Nanobody design against an Acetobacter antirepressor C-terminal domain

A phenylalanine on one of the target's strands sits amid the nanobody's framework and CDR side chains in the starting model. The target is an antirepressor protein C-terminal domain-containing protein from Acetobacter, and the sequence used may cover just one domain. All structures and outcomes here are computed, and none has been checked by experiment.

Target sequence: MPLSQFTRAAHANGFIFKQNGKWNAYSDKVKAGYCYVKFHPYRDRDGDERFSPQVFFTPKGITRLVKITGQH

Starting nanobody (VHH): QVQLVESGGGLVQAGDSLTLSCAASGRTSNIYLLGWFRQHPGKEREFVASIDWVLGEIYYADSVKGRFTISRDDVKNMVYLQMNSLKPEDTAVYYCAAIVVSGRGGRLKYDHYWGQGTQVTVSS

Co-folded model of the target and the binder:
Amino acid sequence: MPLSQFTRAAHANGFIFKQNGKWNAYSDKVKAGYCYVKFHPYRDRDGDERFSPQVFFTPKGITRLVKITGQH
Amino acid sequence: QVQLVESGGGLVQAGDSLTLSCAASGRTSNIYLLGWFRQHPGKEREFVASIDWVLGEIYYADSVKGRFTISRDDVKNMVYLQMNSLKPEDTAVYYCAAIVVSGRGGRLKYDHYWGQGTQVTVSS
């Protein structure tokens, strides 16, 4: 499954949502062990560093999403 | 909804140690991580160190690895930056930063908070 297709499927199925131009994870999907969010330093357009979120999917979360979408 | 107050800055000589503290107050139960950034004179703010409140993961900028240590006291909602072997290039305003989780209906929102900063000056 291409990354862009995976991202769209995850959004459509309530795993992730956009907040301030960045992807975030729904709390029920984090609690279920499907994904987690890490923050990393990121240099913004003004050159200042700040924390920026990144969503990661667990093997359990990937398997769940693949089953929902009917892809193997 | 969260206030961050840094303390412990000052003027020291090269080779000295200094410990910065950051006190979080307000709705602190939702803190996701705390960390430190610094801004050198005339430059943009840069990352120094962070500690994940949930996973316990610690990260350092390359320029401070081995000299600086971040630690936390989750009972007091404090984070500390132990700065050893200080150099003149460590001279900066040090800012505490937090990511705080908020939101409703299963959607988590992550808000970024800054303290007002504390000056550290390292003379040669």
């Amino acid at each position: 499954m291409p990354l862009s297709q995976f991202t769209r499927a995850a959004h459509a199925n309530g795993f992730i949502f956009k907040q301030n131009g960045k992807w975030n994870a729904y709390s029920d999907k984090v609690k279920a062990g499907y994904c987690y969010v890490k923050f990393h330093p990121y240099r913004d357009r003004d050159g200042d560093e700040r924390f920026s979120p990144q969503v990661f999917f667990t093997p359990k979360g990937i398997t769940r999403l693949v089953k929902i979408t009917g892809q193997h | 909804q969260v206030q961050l107050v840094e303390s412990g800055g000052g003027l020291v000589q090269a080779g000295d140690s200094l410990t910065l503290s950051c006190a979080a107050s307000g709705r602190t139960s939702n803190i996701y991580l705390l960390g430190w950034f610094r801004q050198h004179p005339g430059k943009e703010r840069e990352f120094v160190a962070s500690i994940d409140w949930v996973l316990g993961e610690i990260y350092y900028a390359d320029s401070v690895k081995g000299r600086f240590t971040i630690s936390r006291d989750d009972v007091k909602n404090m984070v500390y930056l132990q700065m050893n072997s200080l150099k003149p290039e460590d001279t900066a305003v040090y800012y505490c930063a937090a990511i705080v989780v908020s939101g409703r209906g299963g959607r988590l929102k992550y808000d970024h908070y800054w303290g007002q900063g504390t000056q550290v000056t390292v003379s040669s």

Numbering runs sequentially along each chain and follows no antibody scheme. The phenylalanine is target F51, which meets binder L33, F37, F47, S50, A97, I99 and H112. Binder CDR3 also reaches target F17, Y26 and S27, while framework residues lie along target G47 to R50. Every change is made in the binder and compared with the template, the best design up to that point.

Trial 1. The combination L33T, A97F and R107N is strongly disfavored by the calculation, and no reliable complex emerges. In the template, binder L33 rests against target F39 and F51, A97 touches target F51, and R107 lies along target F17 and Y26, hydrogen bonding to the latter. Phenylalanine may crowd F51, and threonine and asparagine offer less surface to the aromatic rings, but these effects cannot be separated.

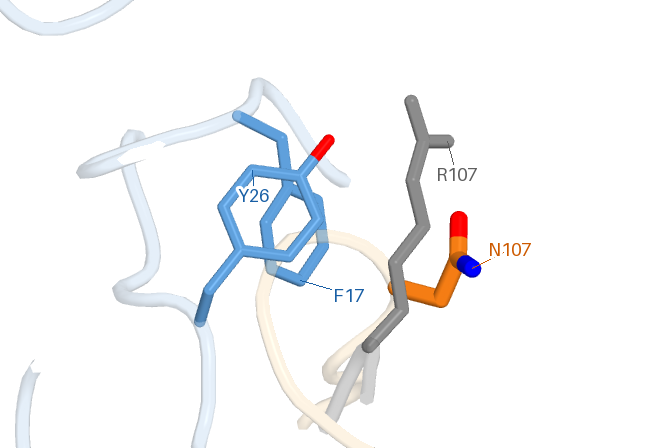
R107N near target F17 and Y26, overlaid on the template's pose, with the old side chain gray, the new one orange and target residues blue. Each close-up shows one of several predicted models, with close polar atoms joined by dashes; a bond that most other predictions lack is treated as absent in the text.

Trial 2. E57Y and Y59D, both in CDR2, together rank far lower and leave the binding mode undefined. Binder E57 forms a salt bridge with target K38, which Y59 only grazes. Loss of that charge pair is a plausible cause, with the new aspartate perhaps poorly placed to substitute for it.

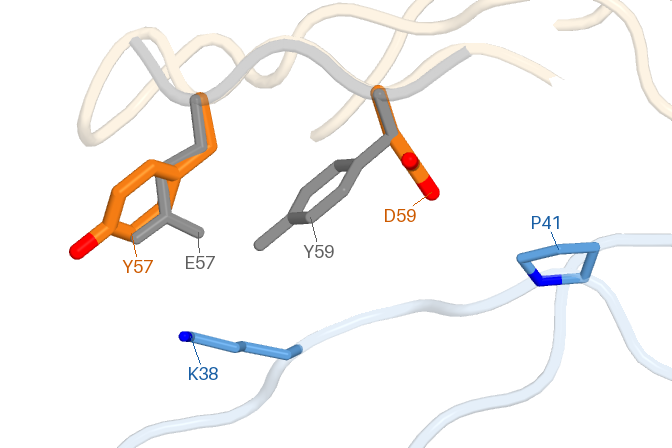
E57Y and Y59D overlaid on the template's pose, with target K38 and P41.

Trial 3. V100L in CDR3 leaves the ranking essentially unchanged. Neither valine nor leucine makes a steady contact with the target, so the extra carbon has no evident partner. The starting design remains the template.

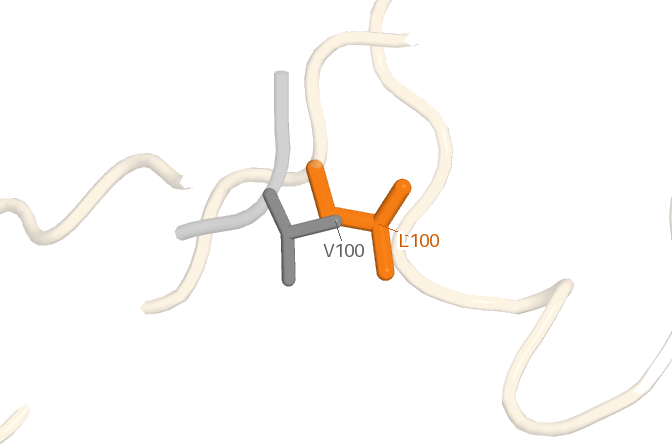
V100L, with no target residue near enough to be drawn.

Trial 4. G35Y in CDR1 is predicted to destabilize the complex severely, and the model finds no dependable pose. Binder G35 sits just at the edge of contact with target F51. Because this is a single change, the loss belongs to position 35. The likely reason is that glycine, having no side chain, leaves room that the target's ring needs.

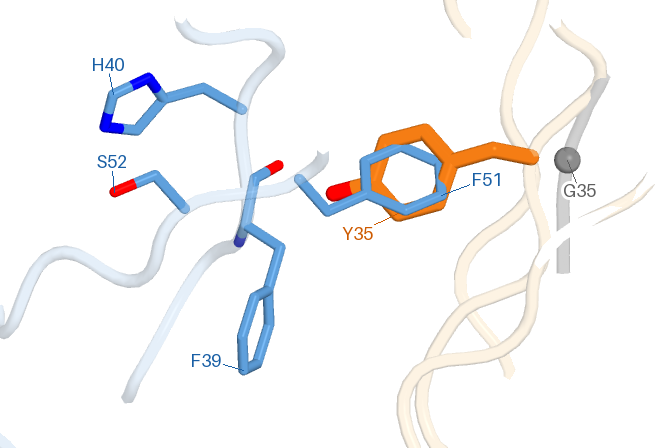
G35Y overlaid on the template's pose, with target F39, H40, F51 and S52.

Trial 5. With L33V, K109L and H112Q, the predicted effect is positive, and this variant becomes the template. Binder V33 keeps the contacts with target F39 and F51. Q112, like the histidine before it, touches target R50 and F51 and hydrogen bonds to the F51 backbone. The clearest difference is at 109, where lysine only brushes target Q19 but leucine lies against both F17 and Q19.

New hydrogen bonds link binder R45 to the backbone of target E49, the L108 backbone to that of target A25, and the Y110 backbone to target Q19, although Y110 loses contact with target N24 and V37. Nonpolar cover for F17 may contribute to the gain, but no single change can be credited.

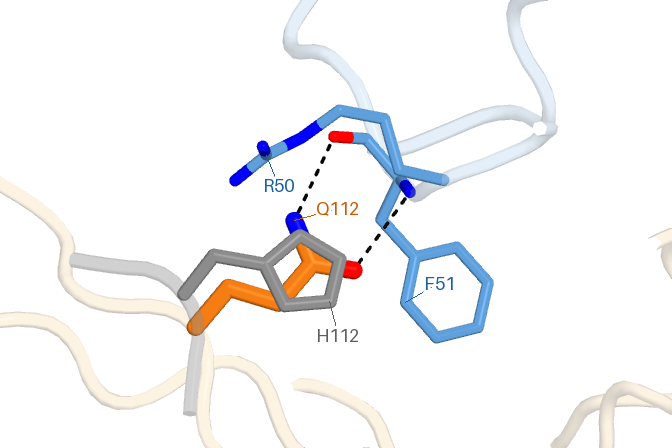
H112Q beside target R50 and F51.

Trial 6. V33R, R107D and L109F are together predicted to diminish binding sharply, with no trustworthy arrangement of the two chains. Position 33 faces target F39 and F51, an awkward setting for a long, charged side chain. Aspartate at 107 offers little surface to target F17 and Y26, and phenylalanine at 109 adds bulk near target F17 and Q19. Any of these could be responsible.

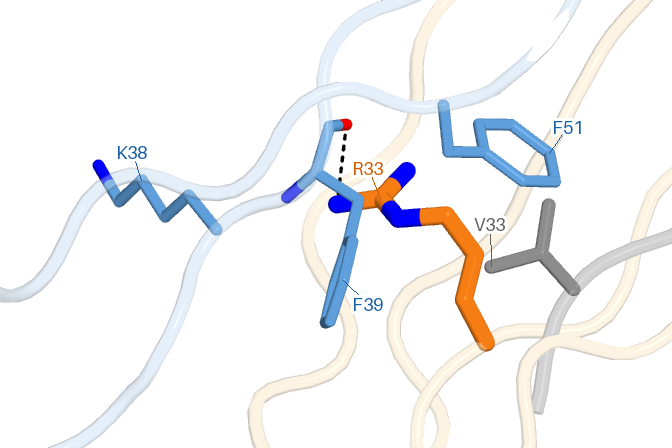
V33R with target K38, F39 and F51.

Trial 7. The pair Y32R and V101E ranks higher and is carried forward. Binder R32 keeps tyrosine's contact with target F39 and restores a hydrogen bond to the target V37 backbone, present at the start but absent from the outgoing template. Arginine's length and hydrogen bond donors may suit this exposed strand. E101 gives up valine's contact with target F39.

Elsewhere, binder Y110 returns to target N24 and V37 while easing away from Q19 and P53, and the L108 backbone loses a hydrogen bond to target N24. The share of each change in the gain is unresolved.

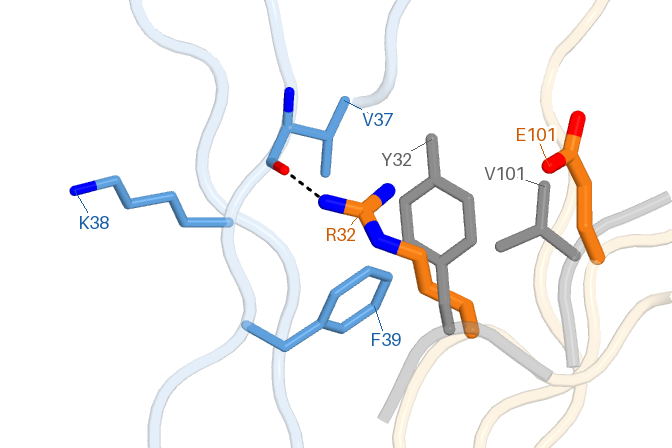
Y32R and V101E with target V37, K38 and F39.

Trial 8. I99V in CDR3 is neutral in the calculation and is not retained. Valine touches target F39 and F51 just as isoleucine does, suggesting that a branched nonpolar side chain can be one carbon shorter here at little cost.

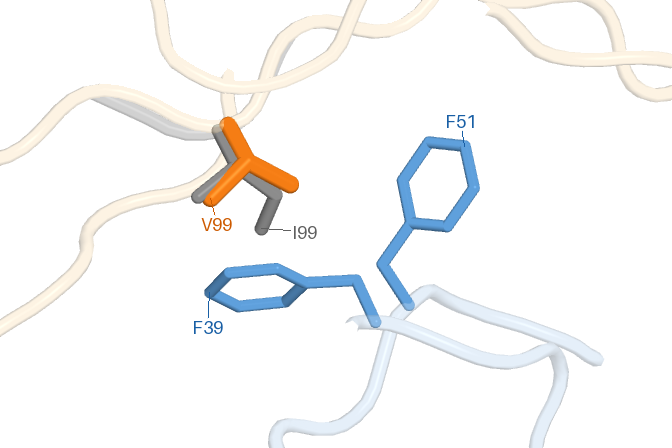
I99V with target F39 and F51.

Trial 9. For G35L with L108F, the predicted effect is strongly negative, and the complex can no longer be modelled with confidence. In the template, binder L108 fits against target A25, S27 and V30, and its backbone bonds to that of A25. A rigid ring might disturb this fit. However, leucine at 35 fills the space near target F51, which could be enough to explain the result, as in trial 4.

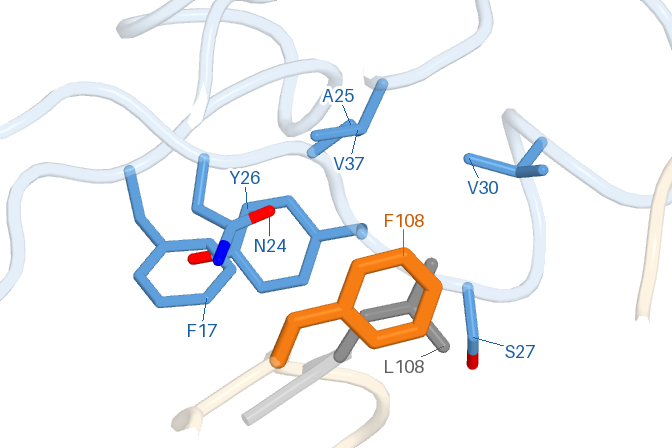
L108F with target F17, N24, A25, Y26, S27, V30 and V37.

Trial 10. L55R, R107V and L108V rank lower than the template. Binder L55 lies against target K38; arginine keeps that contact and reaches target Y36, but puts a positive charge close to the lysine. V107 still touches target F17 and Y26. V108 retains target S27 but loses A25 and V30, and its backbone bonds to target N24 in place of A25. Charge repulsion and reduced nonpolar contact are both plausible costs.

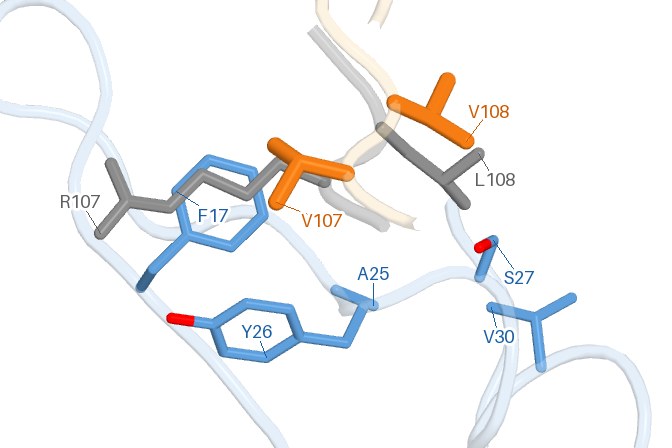
L108V and R107V with target F17, A25, Y26, S27 and V30.

Trial 11. V33I with D111N makes no appreciable difference to the prediction, and the template stands. Isoleucine preserves the contacts with target F39 and F51, while neither residue at 111 engages the target steadily. Position 33 thus appears to accept leucine, valine or isoleucine.

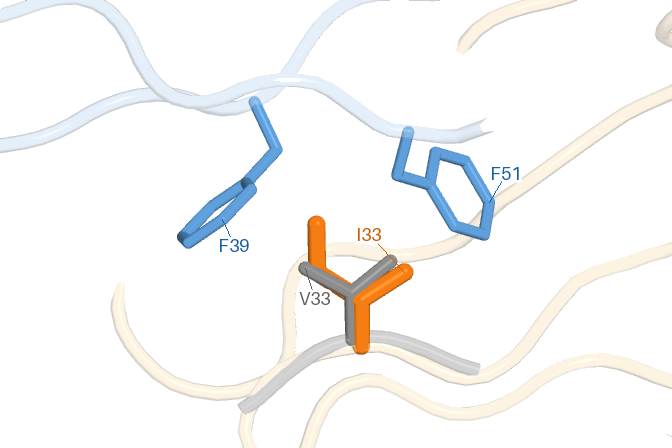
V33I with target F39 and F51.

Trial 12. The set R107K, L109D and Q112Y is disfavored by the calculation. Binder K107 maintains contact with target F17 and Y26. D109 hydrogen bonds to target Q19 but no longer covers F17, and Y112 touches target F51 without the bond to its backbone. Binder L108 also loses target V30, and Y110 loses target N24. The missing bond at 112 is a reasonable suspect, since histidine and glutamine both supply it, though it is not tested alone.

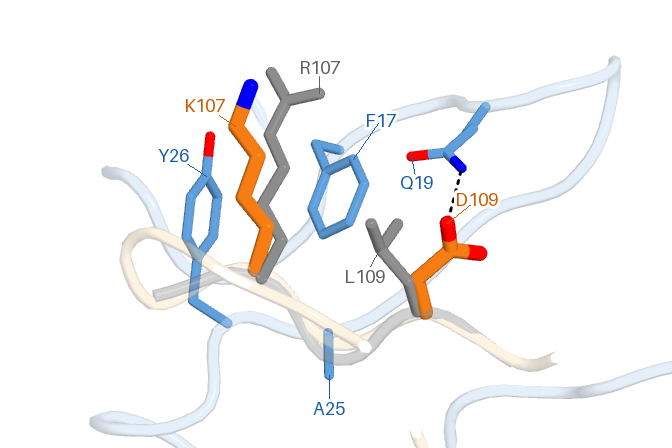
R107K and L109D with target F17, Q19, A25 and Y26.

Trial 13. E57D, V100L and L109Q together rank about level with the template and are not adopted. The shorter D57 still forms the salt bridge with target K38, and L100 has no steady target contact. Q109 trades leucine's contacts with target F17 and Q19 for a hydrogen bond to Q19. A neutral polar residue therefore seems acceptable at 109, unless the accompanying changes mask a cost.

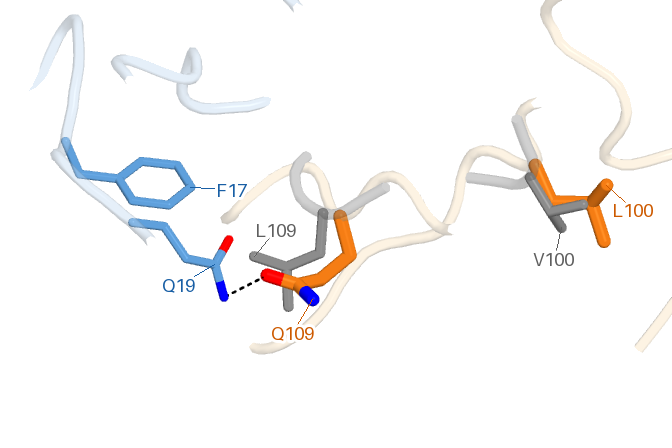
L109Q and V100L with target F17 and Q19.

Trial 14. V100L, applied alone to the current template, is predicted to boost binding and is kept. Position 100 still makes no steady target contact. Further along CDR3, the L108 backbone gains a hydrogen bond to target N24, while L108 loses its close fit against target A25. An indirect effect on the loop is possible, but the contacts do not explain the gain, and the same change is neutral on the starting design in trial 3.

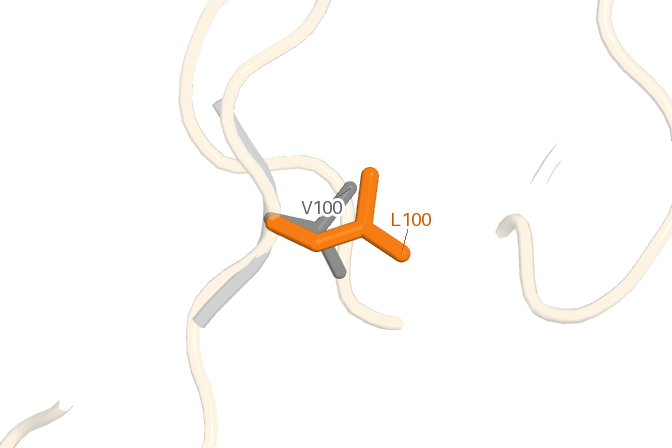
V100L, with no target residue within drawing range.

Trial 15. V54I in CDR2 has no clear predicted effect, so the template is unchanged. The change is conservative, and neither side chain is in sustained contact with the target.

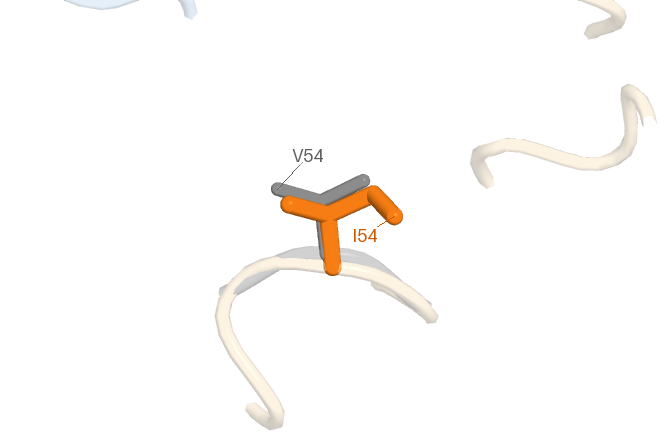
V54I, with no target residue close enough to appear.

Trial 16. V33A with G35D ranks far below the template and yields no credible docking. Alanine removes much of the surface that binder V33 presents to target F39 and F51. Aspartate adds both volume and charge beside F51, where even uncharged replacements accompany large predicted losses.

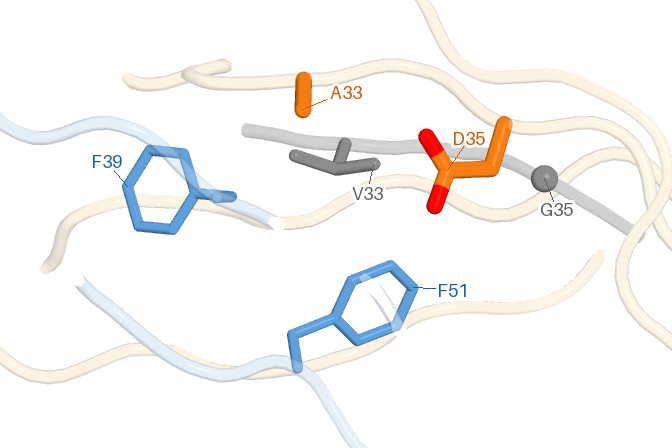
V33A and G35D with target F39 and F51.

Trial 17. I99D is predicted to destabilize the complex greatly. Binder I99 touches target F39 and F51, whereas aspartate makes no steady target contact. Binder L55 also leaves target K38, and hydrogen bonds from R45 to the target E49 backbone and from the L108 backbone to target N24 disappear, with Y110 gaining a contact to target P53. Set beside the neutral I99V, this single change suggests that the two rings need a nonpolar partner at 99.

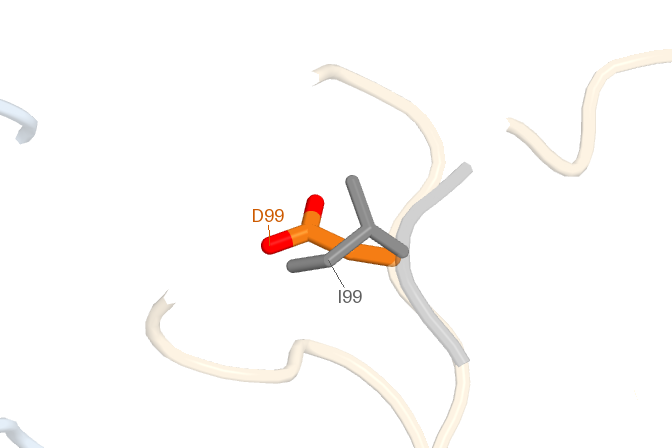
I99D, with the old binder overlaid on the new pose and no target residue near enough to be drawn.

Trial 18. The calculation heavily disfavors G35M, Y59R and Y110D in combination and does not settle on a pose. Binder Y110 spans target N24, V37 and F39, a surface that aspartate is probably too short and polar to cover. Arginine at 59 would bring positive charge near target K38, and methionine occupies the space at 35. The individual costs are unknown.

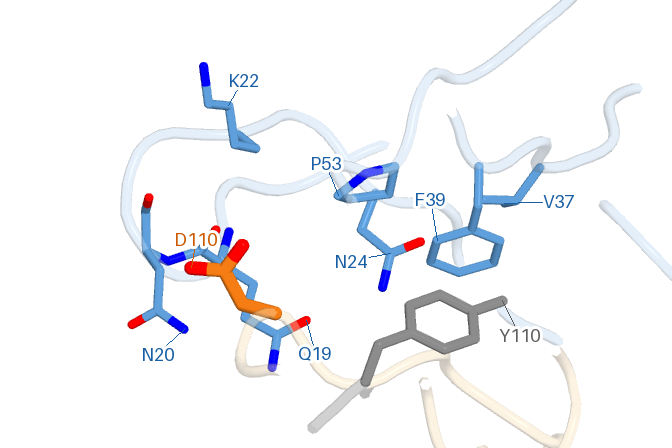
Y110D overlaid on the template's pose, with target Q19, N20, K22, N24, V37, F39 and P53.

Trial 19. V33D and G35F have a large negative predicted effect, again without a well-defined complex. Aspartate replaces the nonpolar partner of target F39 and F51 with a charge, while phenylalanine at 35 probably competes with F51 for space, as inferred for tyrosine.

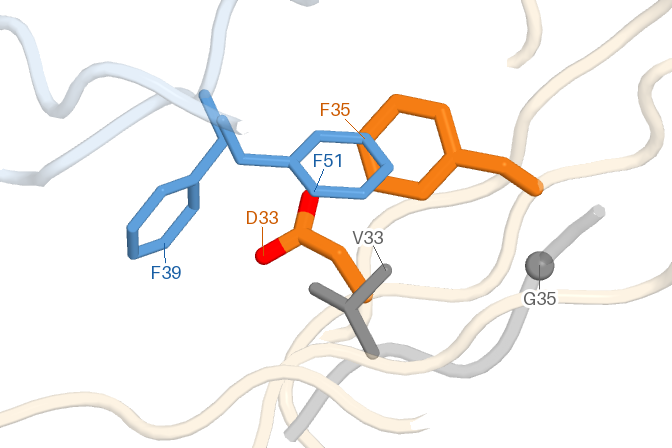
V33D and G35F with target F39 and F51.

The best design overall comes from trial 14 and carries Y32R, L33V, V100L, V101E, K109L and H112Q. It ranks far higher than the starting design, and its interface is predicted with confidence.

Final sequence: QVQLVESGGGLVQAGDSLTLSCAASGRTSNIRVLGWFRQHPGKEREFVASIDWVLGEIYYADSVKGRFTISRDDVKNMVYLQMNSLKPEDTAVYYCAAILESGRGGRLLYDQYWGQGTQVTVSS

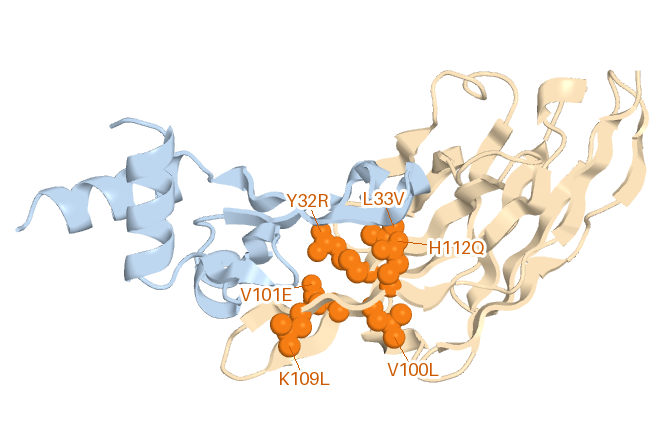
The whole final complex, with the target pale blue, the binder pale orange and side chains that differ from the start as orange spheres.

The predictions favor a binder that gives target F39 and F51 a nonpolar surface with room for their rings. This means valine, isoleucine or leucine at binder 33, isoleucine or valine at 99, and glycine at 35. Binder F37, F47, S50 and A97 complete the surroundings of F51, and E44, R45 and W114 follow the adjoining stretch from target G47 to R50. Of these supporting positions, only 97 is varied, and never alone.

Around this core, the favored designs hydrogen bond to the target backbone, reaching V37 through binder R32 and F51 through glutamine or histidine at 112. Target K38 is paired with an acid at 57 and flanked by an uncharged leucine at 55. In CDR3, R107 and L109 cover target F17, L108 meets target S27 and V30, and Y110 spans target N24, V37 and F39. Most of these preferences rest on combined changes, and the benefit of L100 appears to depend on the template.

The clearest things to avoid, according to the predictions, are aspartate at 99 and an added side chain at 35, where every variant ranks far lower, although only tyrosine is tested alone. Charge at 33, positive charge near target K38, and loss of the salt bridge at 57 or the backbone bond at 112 also occur only in disfavored designs.